The target is the DUF1573 domain-containing protein from Isosphaera pallida.

Target sequence: MHQTVPTKPRSAIFRWLAISAPWFGFVVLTMLSSTGMAFLMTGDTSLVVPYLQGERFLVSQTDHHLGTLRQGDERTFTVDLLNQAGESVQVHGAQRDCSCLVTDEFPVTIEPGQRLSLGVRVHVPDQPGAFEQHVTFYTTSPEKPRIFVTARADVVAQEGPNPSEMTP

Starting minibinder sequence: GRYRISKRFYDDFEDNLDNLLYRFLRRHGFRGLRRRDYDRLRRYFYFNLDKDDDGEYYFEFRYEFDA

The predicted pose of the binder on its target:
């Protein structure tokens, strides 16, 4: 009478889970710590992923929807720059596709660890309709030698008296 | 100074900055500038490209060579 009672083998999946559990815990802890550090270093949730991907010259707010604007108005928006690289970055040039866009005078220097906002002033055109204009900033950063900025709005006629009431 | 430029120069600048700026500088006051000198001095040039309301295109540059 042969009685062999083999120990029931655990499933291969369970063995893989038991061997892998310290590695998953380490990976999760590392990712949480890295994400927390990236947020502390950038101060901006939109920059956490780029920072974790290795970017050290960080740019945000490059696509602006200004909403409804009236003819002849002026509106200001900003492009945010954060230099977390070890060297200074300069913005040393711009290319503007209309006279309606006014930028800062160059050079503009962002030192290591410095945060700076580039202002762009928009002189709303006299013609109603869709407004889309571009400015490109040129930098000394090897990561981002060009920063493409877009401003969009809908331009409406300036509010005023009813034209038929002004006509004799 | 401020210079009137062609639409082609303006449109091509984004993709061909170094070649266009180098040739522009040689034509406008830096006649003896070799490409090697430009590569060293590039960081000290500051510029604006503008399109005005009349459809004319302008290029403005300045430079600083003092360390």
């Amino acid at each position: 009478m042969h009685q062999t009672v083999p120990t029931k083998p655990r499933s291969a999946i369970f063995r893989w889970l038991a061997i892998s559990a310290p590695w998953f815990g380490f990976v999760v802890l590392t990712m949480l710590s890295s994400t927390g550090m990236a947020f502390l270093m950038t101060g901006d949730t939109s920059l956490v992923v780029p920072y974790l991907q290795g970017e050290r010259f960080l740019v945000s707010q490059t696509d602006h929807h200004l909403g409804t604007l009236r003819q002849g108005d002026e509106r200001t928006f900003t492009v945010d720059l954060l230099n977390q690289a070890g060297e200074s970055v300069q913005v040393h040039g711009a290319q503007r596709d209309c006279s309606c866009l006014v930028t800062d005078e160059f050079p503009v220097t962002i030192e290591p660890g410095q945060r700076l906002s580039l202002g762009v002033r928009v002189h709303v055109p006299d013609q109603p309709g869709a407004f889309e204009q571009h400015v490109t900033f040129y930098t000394t950063s090897p990561e981002k030698p060009r920063i493409f900025v877009t401003a969009r709005a809908d331009v409406v006629a300036q509010e005023g008296p009813n034209p038929s009431e002004m006509t004799p | 100074g401020r210079y009137r430029i062609s639409k082609r120069f303006y449109d091509d600048f984004e993709d061909n900055l170094d070649n266009l700026l180098y040739r522009f500088l040689r034509r406008h006051g830096f006649r003896g500038l070799r490409r090697r000198d430009y590569d060293r001095l590039r960081r000290y040039f500051y510029f604006n490209l503008d399109k005005d309301d009349d459809g004319e295109y302008y290029f403005e540059f300045r430079y600083e060579f003092d360390a």

All structures and binding outcomes described here are computed predictions, not measurements.

Q: What does F to M at position 47, in the binder's second strand, do?

A: The modelled interaction gets much weaker. Binder F47 pairs its backbone with target H92 and A94 and rests against target H92, G93 and Y138. With methionine, the model finds no reliable placement for the binder. A flexible chain probably cannot replace the broad, flat ring that supports this strand pairing. The starting design remains the running best.

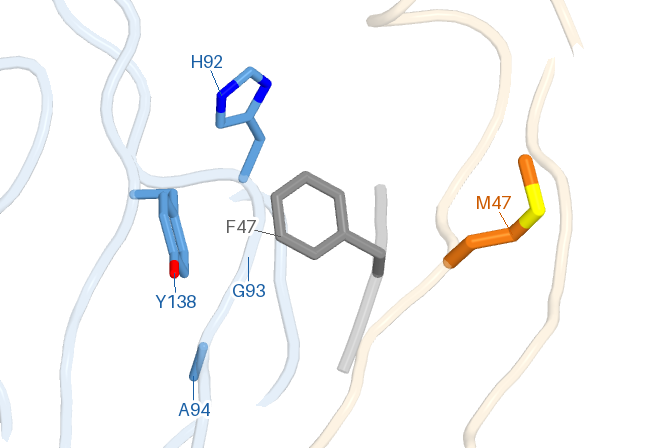
F (gray) to M (orange) at position 47, overlaid on the earlier pose, with target H92, G93, A94 and Y138 in blue. Only one of the repeated predictions is pictured each time, with dashes for its possible hydrogen bonds; the text follows the consensus of the predictions, so the two can differ.

Q: How does K to H at position 51, farther along that strand, fare?

A: This variant is far less likely to bind, by the model. Binder K51 makes backbone hydrogen bonds with target R96 and S99 and lies against target D97, whereas the variant's position is uncertain. A long, positive side chain may suit the acidic D97 better than a short, mostly neutral ring.

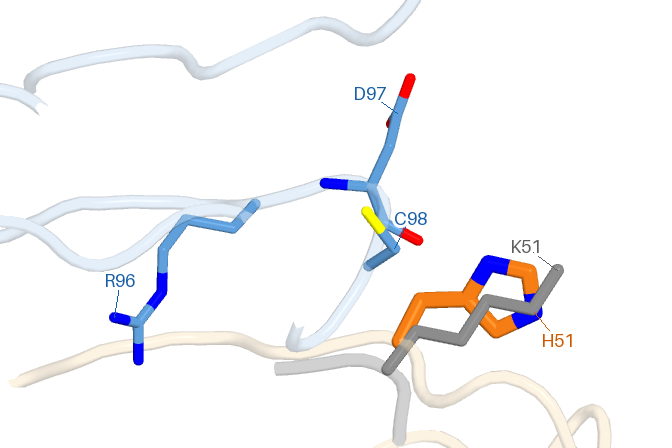
K to H at position 51, with target R96, D97 and C98.

Q: What follows from F to H at position 13, in the binder's first helix?

A: The result is a much weaker modelled interaction. Binder F13 leans on target Y138, and with histidine no trustworthy complex emerges. The smaller, more polar ring is probably a poorer partner for the tyrosine's aromatic surface.

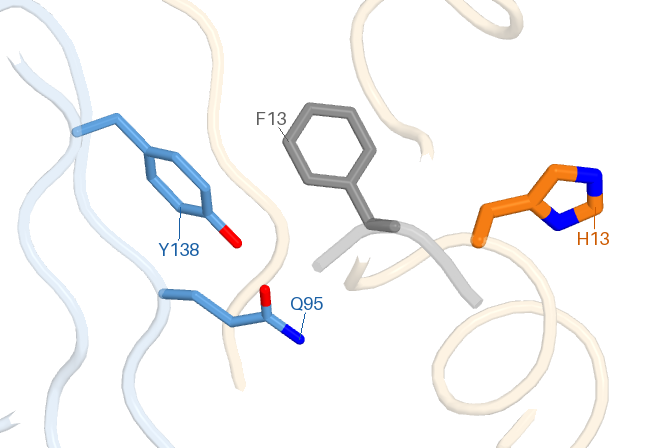
F to H at position 13, overlaid on the earlier pose beside target Q95 and Y138.

Q: What about L to W at position 49, in the second strand?

A: Binding becomes far less likely, by the model. Binder L49 pairs its backbone with target A94 and R96 and sits against target Q95. The variant has no dependable fit, perhaps because tryptophan is too bulky to let the two backbones meet.

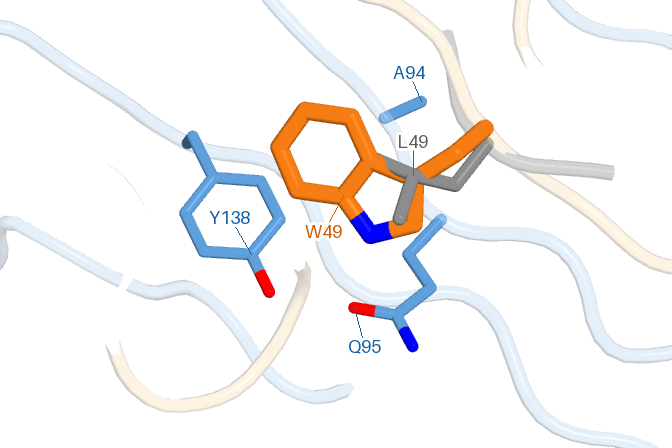
L to W at position 49, overlaid on the earlier pose near target A94, Q95 and Y138.

Q: What is the effect of F to L at position 45, earlier in that strand?

A: The modelled interaction gets weaker. Both residues only graze target H92, so the contacts do not explain the loss.

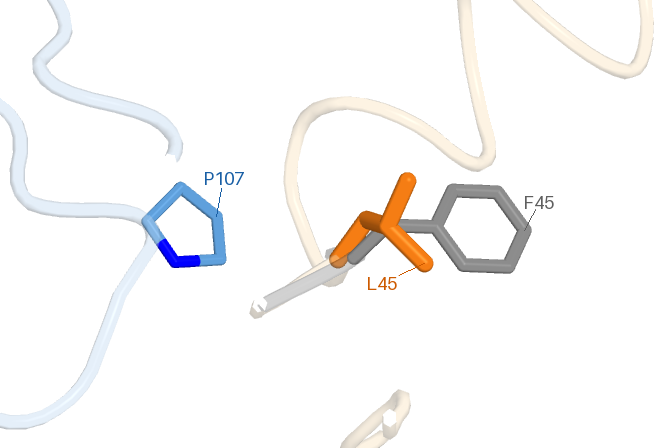
F to L at position 45 near target P107, with the old binder overlaid on the new pose.

Q: What happens with Y to H at position 10, L to I at position 17 and F to M at position 47 together?

A: By the model, the variant is much less likely to bind. In the running best, Y10 in the first helix hydrogen-bonds to target Q95 and R96, while L17 in the second helix and F47 in the strand both touch target Y138. The variant cannot be placed reliably. The swap at position 47 is very damaging alone, so the effects of the other two cannot be separated out.

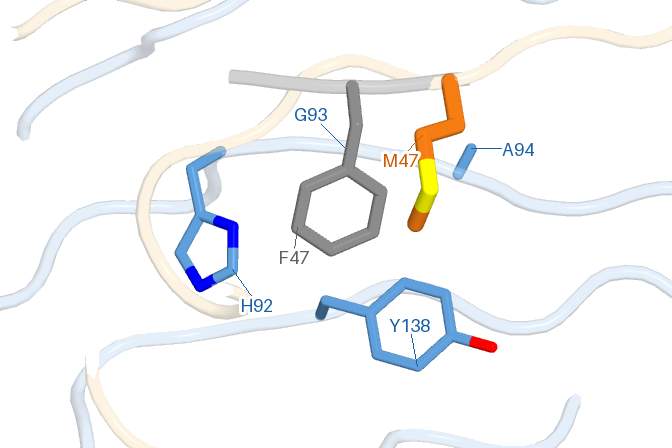
F to M at position 47, with target H92, G93, A94 and Y138.

Q: How does N to R at position 48, in the second strand, turn out?

A: The modelled interaction weakens sharply. Binder N48 lies against target R96, and the variant has no well-defined pose. A second arginine here would add bulk and bring two positive charges together, either of which could be the cause.

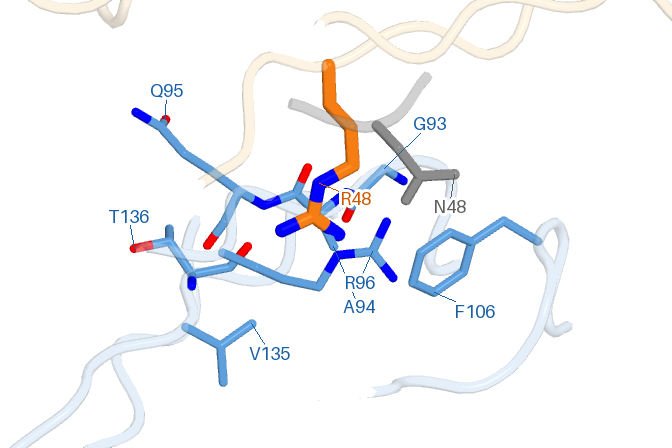
N to R at position 48, overlaid on the earlier pose among target residues including Q95, R96 and F106.

Q: What does R to V at position 43, in the binder's third helix, do?

A: The design is less likely to bind, by the model. Binder R43 brushes target Q90 and H92, while valine makes no lasting contact. Elsewhere, the salt bridge from binder D15 to target R146 disappears. Valine is short and poorly suited to helices, so the effect may be partly indirect.

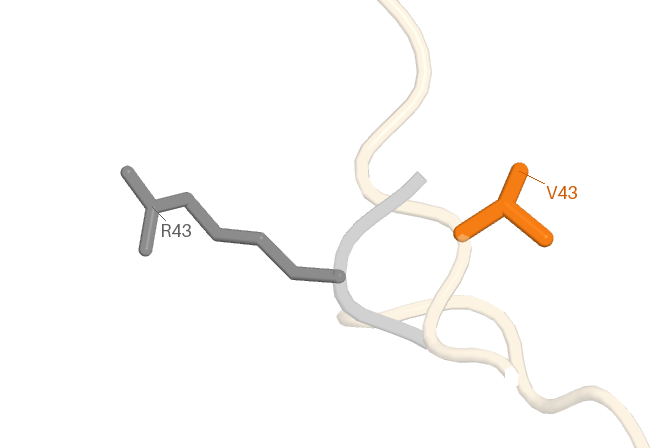
R to V at position 43, with the old binder overlaid on the new pose.

Q: What comes of Y to E at position 10, in the first helix?

A: The modelled interaction gets far weaker. Binder Y10 rests on target Q95, bonds to it through its own backbone, and also hydrogen-bonds to the backbone of target R96. Glutamate leaves the complex uncertain, which suggests that a small charged group cannot stand in for the ring covering Q95.

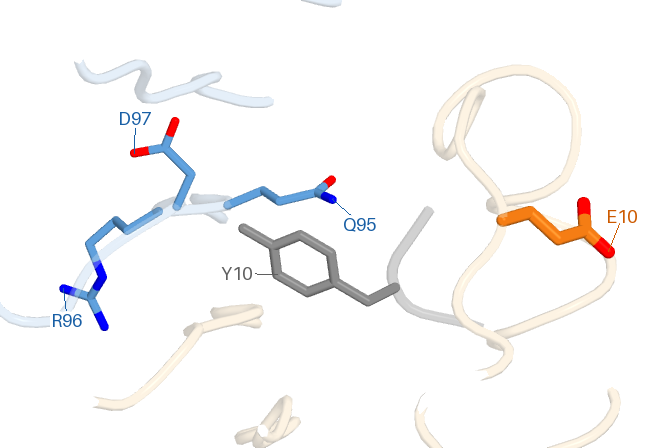
Y to E at position 10, overlaid on the earlier pose beside target Q95, R96 and D97.

Q: How does R to I at position 62, in the binder's third strand, fare?

A: It makes binding much less likely, by the model. Binder R62 hydrogen-bonds to the backbone of target F106, and the variant finds no convincing placement. Isoleucine has neither arginine's reach nor its side-chain hydrogen-bond donors, which may account for the loss.

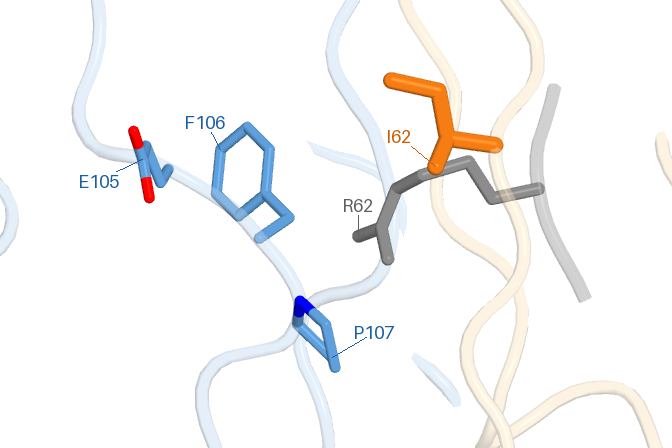
R to I at position 62, with target E105, F106 and P107.

Q: What about F to Y at position 13, in the first helix?

A: The modelled interaction becomes much weaker. Tyrosine adds only a hydroxyl to the ring that meets target Y138, yet the model can no longer position the binder with confidence. As with histidine, a polar group seems unwelcome here, and space may also be tight.

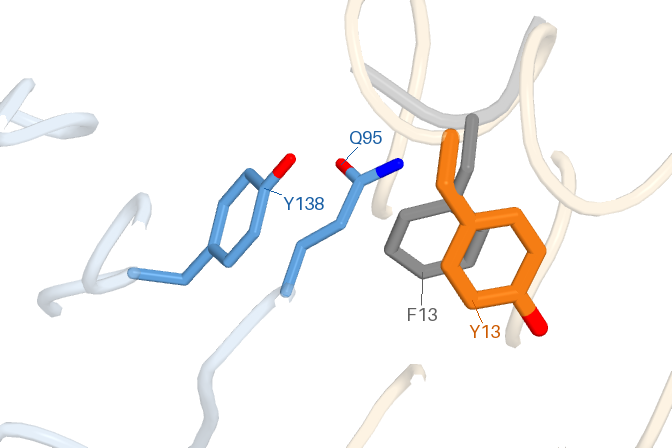
F to Y at position 13, with target Q95 and Y138.

Q: What is the effect of E to D at position 14, next along the helix?

A: This variant is less likely to bind, by the model. Binder E14 hydrogen-bonds to target T136, lies against target F148 and makes a backbone bond to target R146. The shorter aspartate keeps the backbone bond but trades the other contacts for a hydrogen bond to target Y138, plus packing and a salt bridge with R146. Binder D15 loses its own bridge to that arginine. The new polar contacts apparently do not make up for what is lost, possibly the cover over F148 in particular.

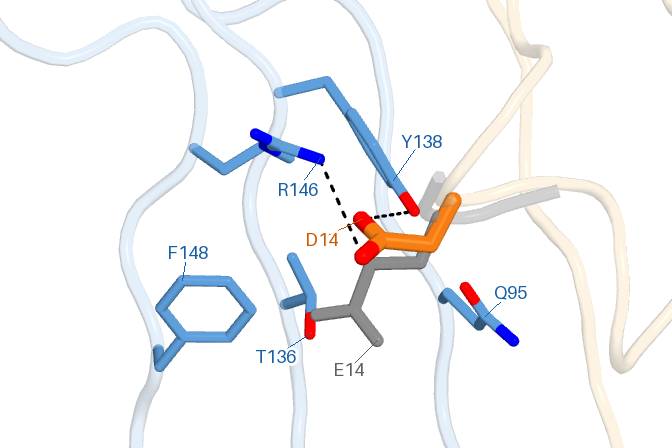
E to D at position 14, with target T136, Y138, R146 and F148.

Q: How does Y to Q at position 10 turn out?

A: The modelled interaction weakens greatly. The contacts of binder Y10 with target Q95 and R96 give way to an unreliable pose. Glutamine is neutral and can hydrogen-bond, so the missing ring is a likelier explanation than charge for both this result and the glutamate one.

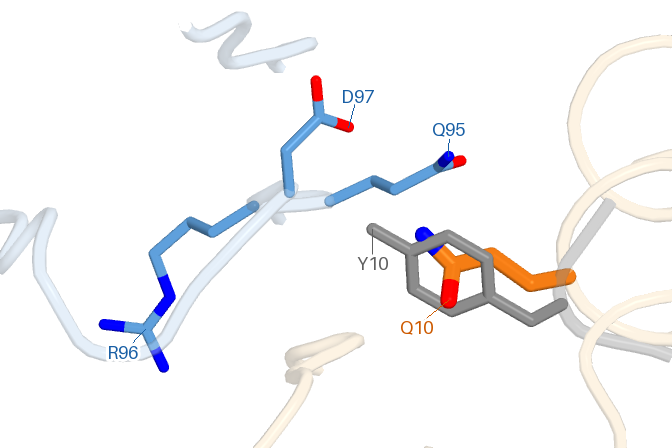
Y to Q at position 10, with target Q95, R96 and D97.

Q: What does F to M at position 13 do?

A: By the model, binding is far less likely. Methionine replaces the ring that lies on target Y138, and no dependable complex results. Being nonpolar is apparently not enough: the three swaps here point to a need for phenylalanine's shape as well.

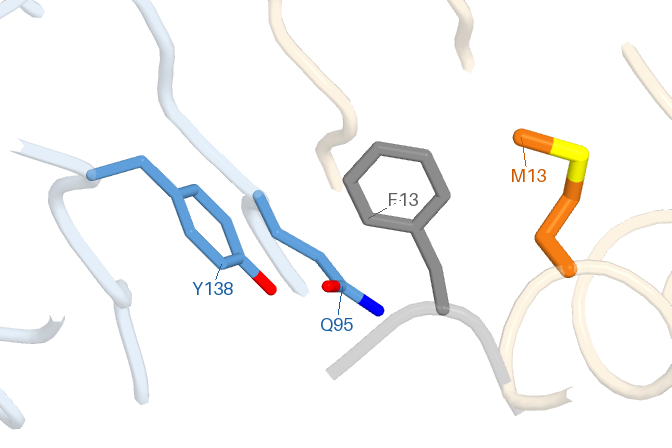
F to M at position 13, overlaid on the earlier pose near target Q95 and Y138.

Q: What follows from K to F at position 51, in the second strand?

A: The modelled interaction gets much weaker. Binder K51 lies along target D97, while the variant has no clear placement. Like histidine, phenylalanine puts a ring where a flexible, positive chain probably complements the target's acid. The starting design is still the running best.

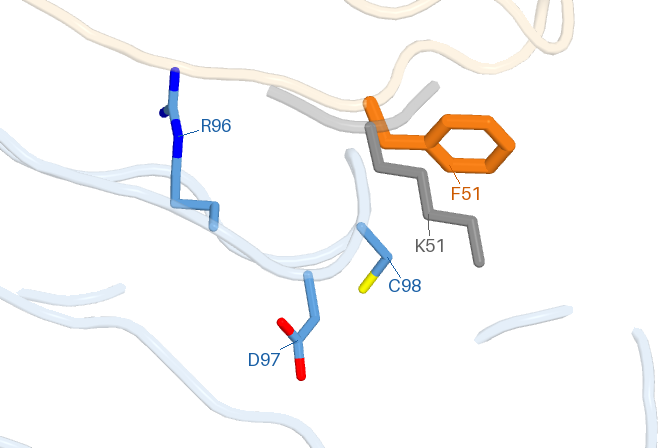
K to F at position 51, with target R96, D97 and C98.

Q: How does L to Y at position 17, in the second helix, fare?

A: The modelled interaction gets stronger. Binder L17 touches only target Y138. Tyrosine keeps that contact, reaches target P145 and hydrogen-bonds to target H92. Elsewhere, binder R43 gains a hydrogen bond to target S88, and binder D15 loses its salt bridge with target R146, so that bridge appears dispensable. A larger ring with a polar tip probably covers this partly polar surface more fully. This variant becomes the running best.

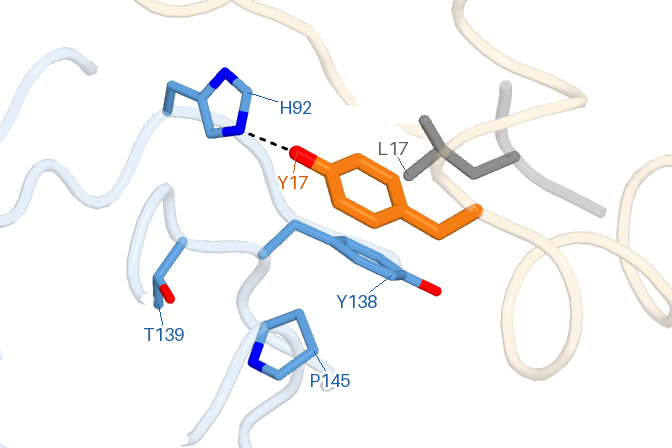
L to Y at position 17, with target H92, Y138, T139 and P145.

Q: With binder Y17 in place, what comes of R to Y at position 62?

A: The variant is less likely to bind than the running best, by the model. The hydrogen bond from binder R62 to the backbone of target F106 goes, and tyrosine forms no stable contact in return. Binder K51 also stops resting on target D97. The stiff ring presumably cannot bring a donor to the spot that arginine reaches, and the swap is dropped.

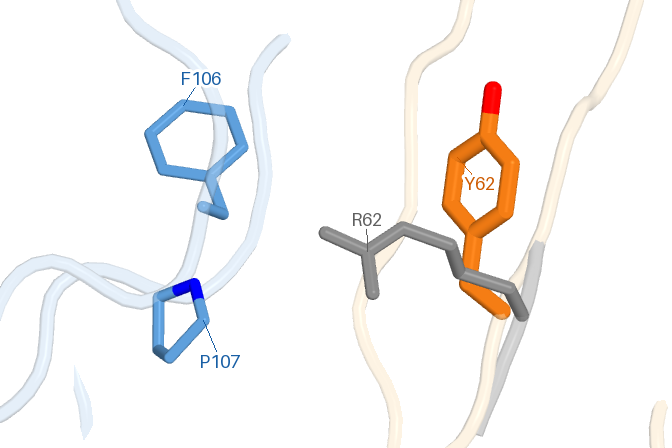
R to Y at position 62, with target F106 and P107.

Q: What about Y to F at position 10, in the first helix?

A: Binding becomes more likely, by the model. Phenylalanine gives up the hydrogen bond to the backbone of target R96 but retains the packing and backbone bond with target Q95. Binder Y17 also gains contact with target R146. Given the glutamate and glutamine results, the ring seems to be the useful part and the hydroxyl expendable. F10 joins Y17 in the running best.

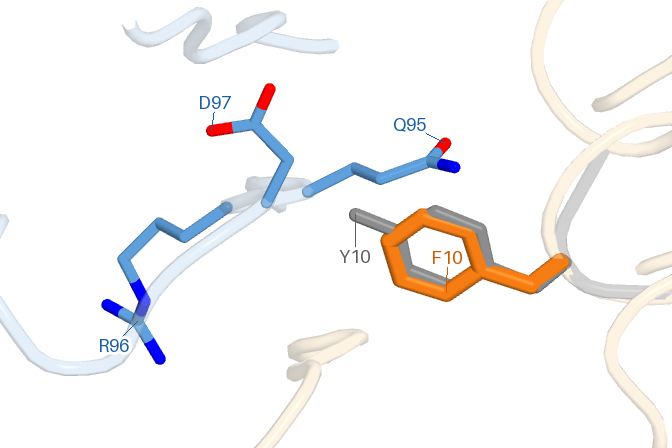
Y to F at position 10, with target Q95, R96 and D97.

Q: What happens with E to P at position 14, K to R at position 51 and E to D at position 64 together?

A: The modelled interaction grows stronger. In the first helix, binder P14 loses glutamate's hydrogen bond to target T136 but stays against target Q95 and F148 and keeps the backbone bond to target R146. Its compact, nonpolar ring may suit that surface. In the running best, binder K51 pairs its backbone with target R96 and touches target D97. Arginine keeps the positive charge and pairs with both target R96 and S99, though without the D97 contact. Binder position 64, in a loop, has no persistent contact before or after. All three swaps are carried forward, and none can be credited alone.

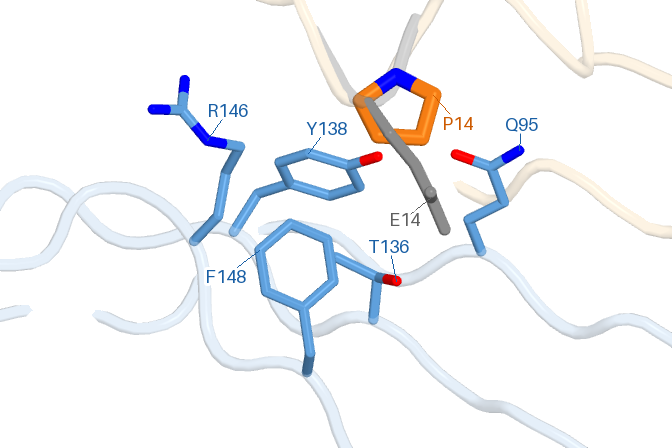
E to P at position 14, with target Q95, T136, R146 and F148.

This last variant is the best overall and is far more likely to bind than the starting design, by the model. It carries F10, P14, Y17, R51 and D64, and its interface is predicted with confidence.

Final sequence: GRYRISKRFFDDFPDNYDNLLYRFLRRHGFRGLRRRDYDRLRRYFYFNLDRDDDGEYYFEFRYDFDA

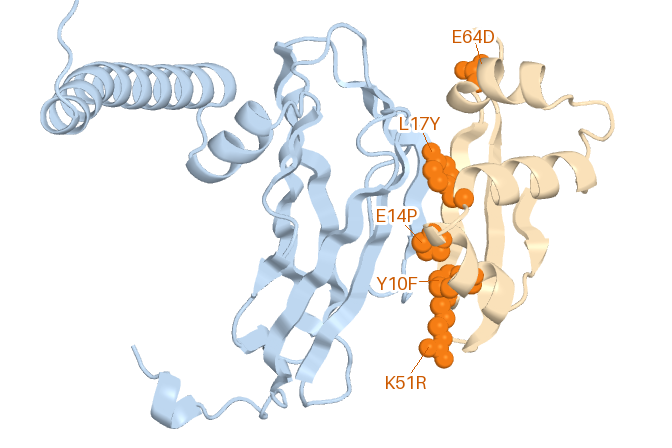
The whole final complex, with the target pale blue, the binder pale orange and side chains that differ from the start as orange spheres.

The predictions favor a binder strand whose positions 47, 49 and 51 pair backbone to backbone with target H92, A94, R96 and S99. Side chains along that strand still matter: phenylalanine is preferred at 45 and 47, leucine over tryptophan at 49, and a long, positive residue at 51. Binder N48 and D50 meet target R96 with a hydrogen bond and a salt bridge, and binder D53 bonds to target S99, although the two aspartates are untested.

On the binder's helices, the predictions favor phenylalanine at 10 against target Q95, phenylalanine at 13 against target Y138, and tyrosine at 17 across target Y138, P145 and R146. In the final complex, that tyrosine hydrogen-bonds to the backbone of target T139. Binder position 14 seems best filled by a residue that stays against target F148, as proline and glutamate do. Arginine is preferred over the replacements tried at binder positions 43 and 62, though neither is among the final design's main contacts.

The swaps to avoid in the binder, by the model, are flexible chains in place of the rings at 10, 13 and 47, polar rings at 13, aspartate at 14, arginine at 48, great bulk at 49, and rings at 51.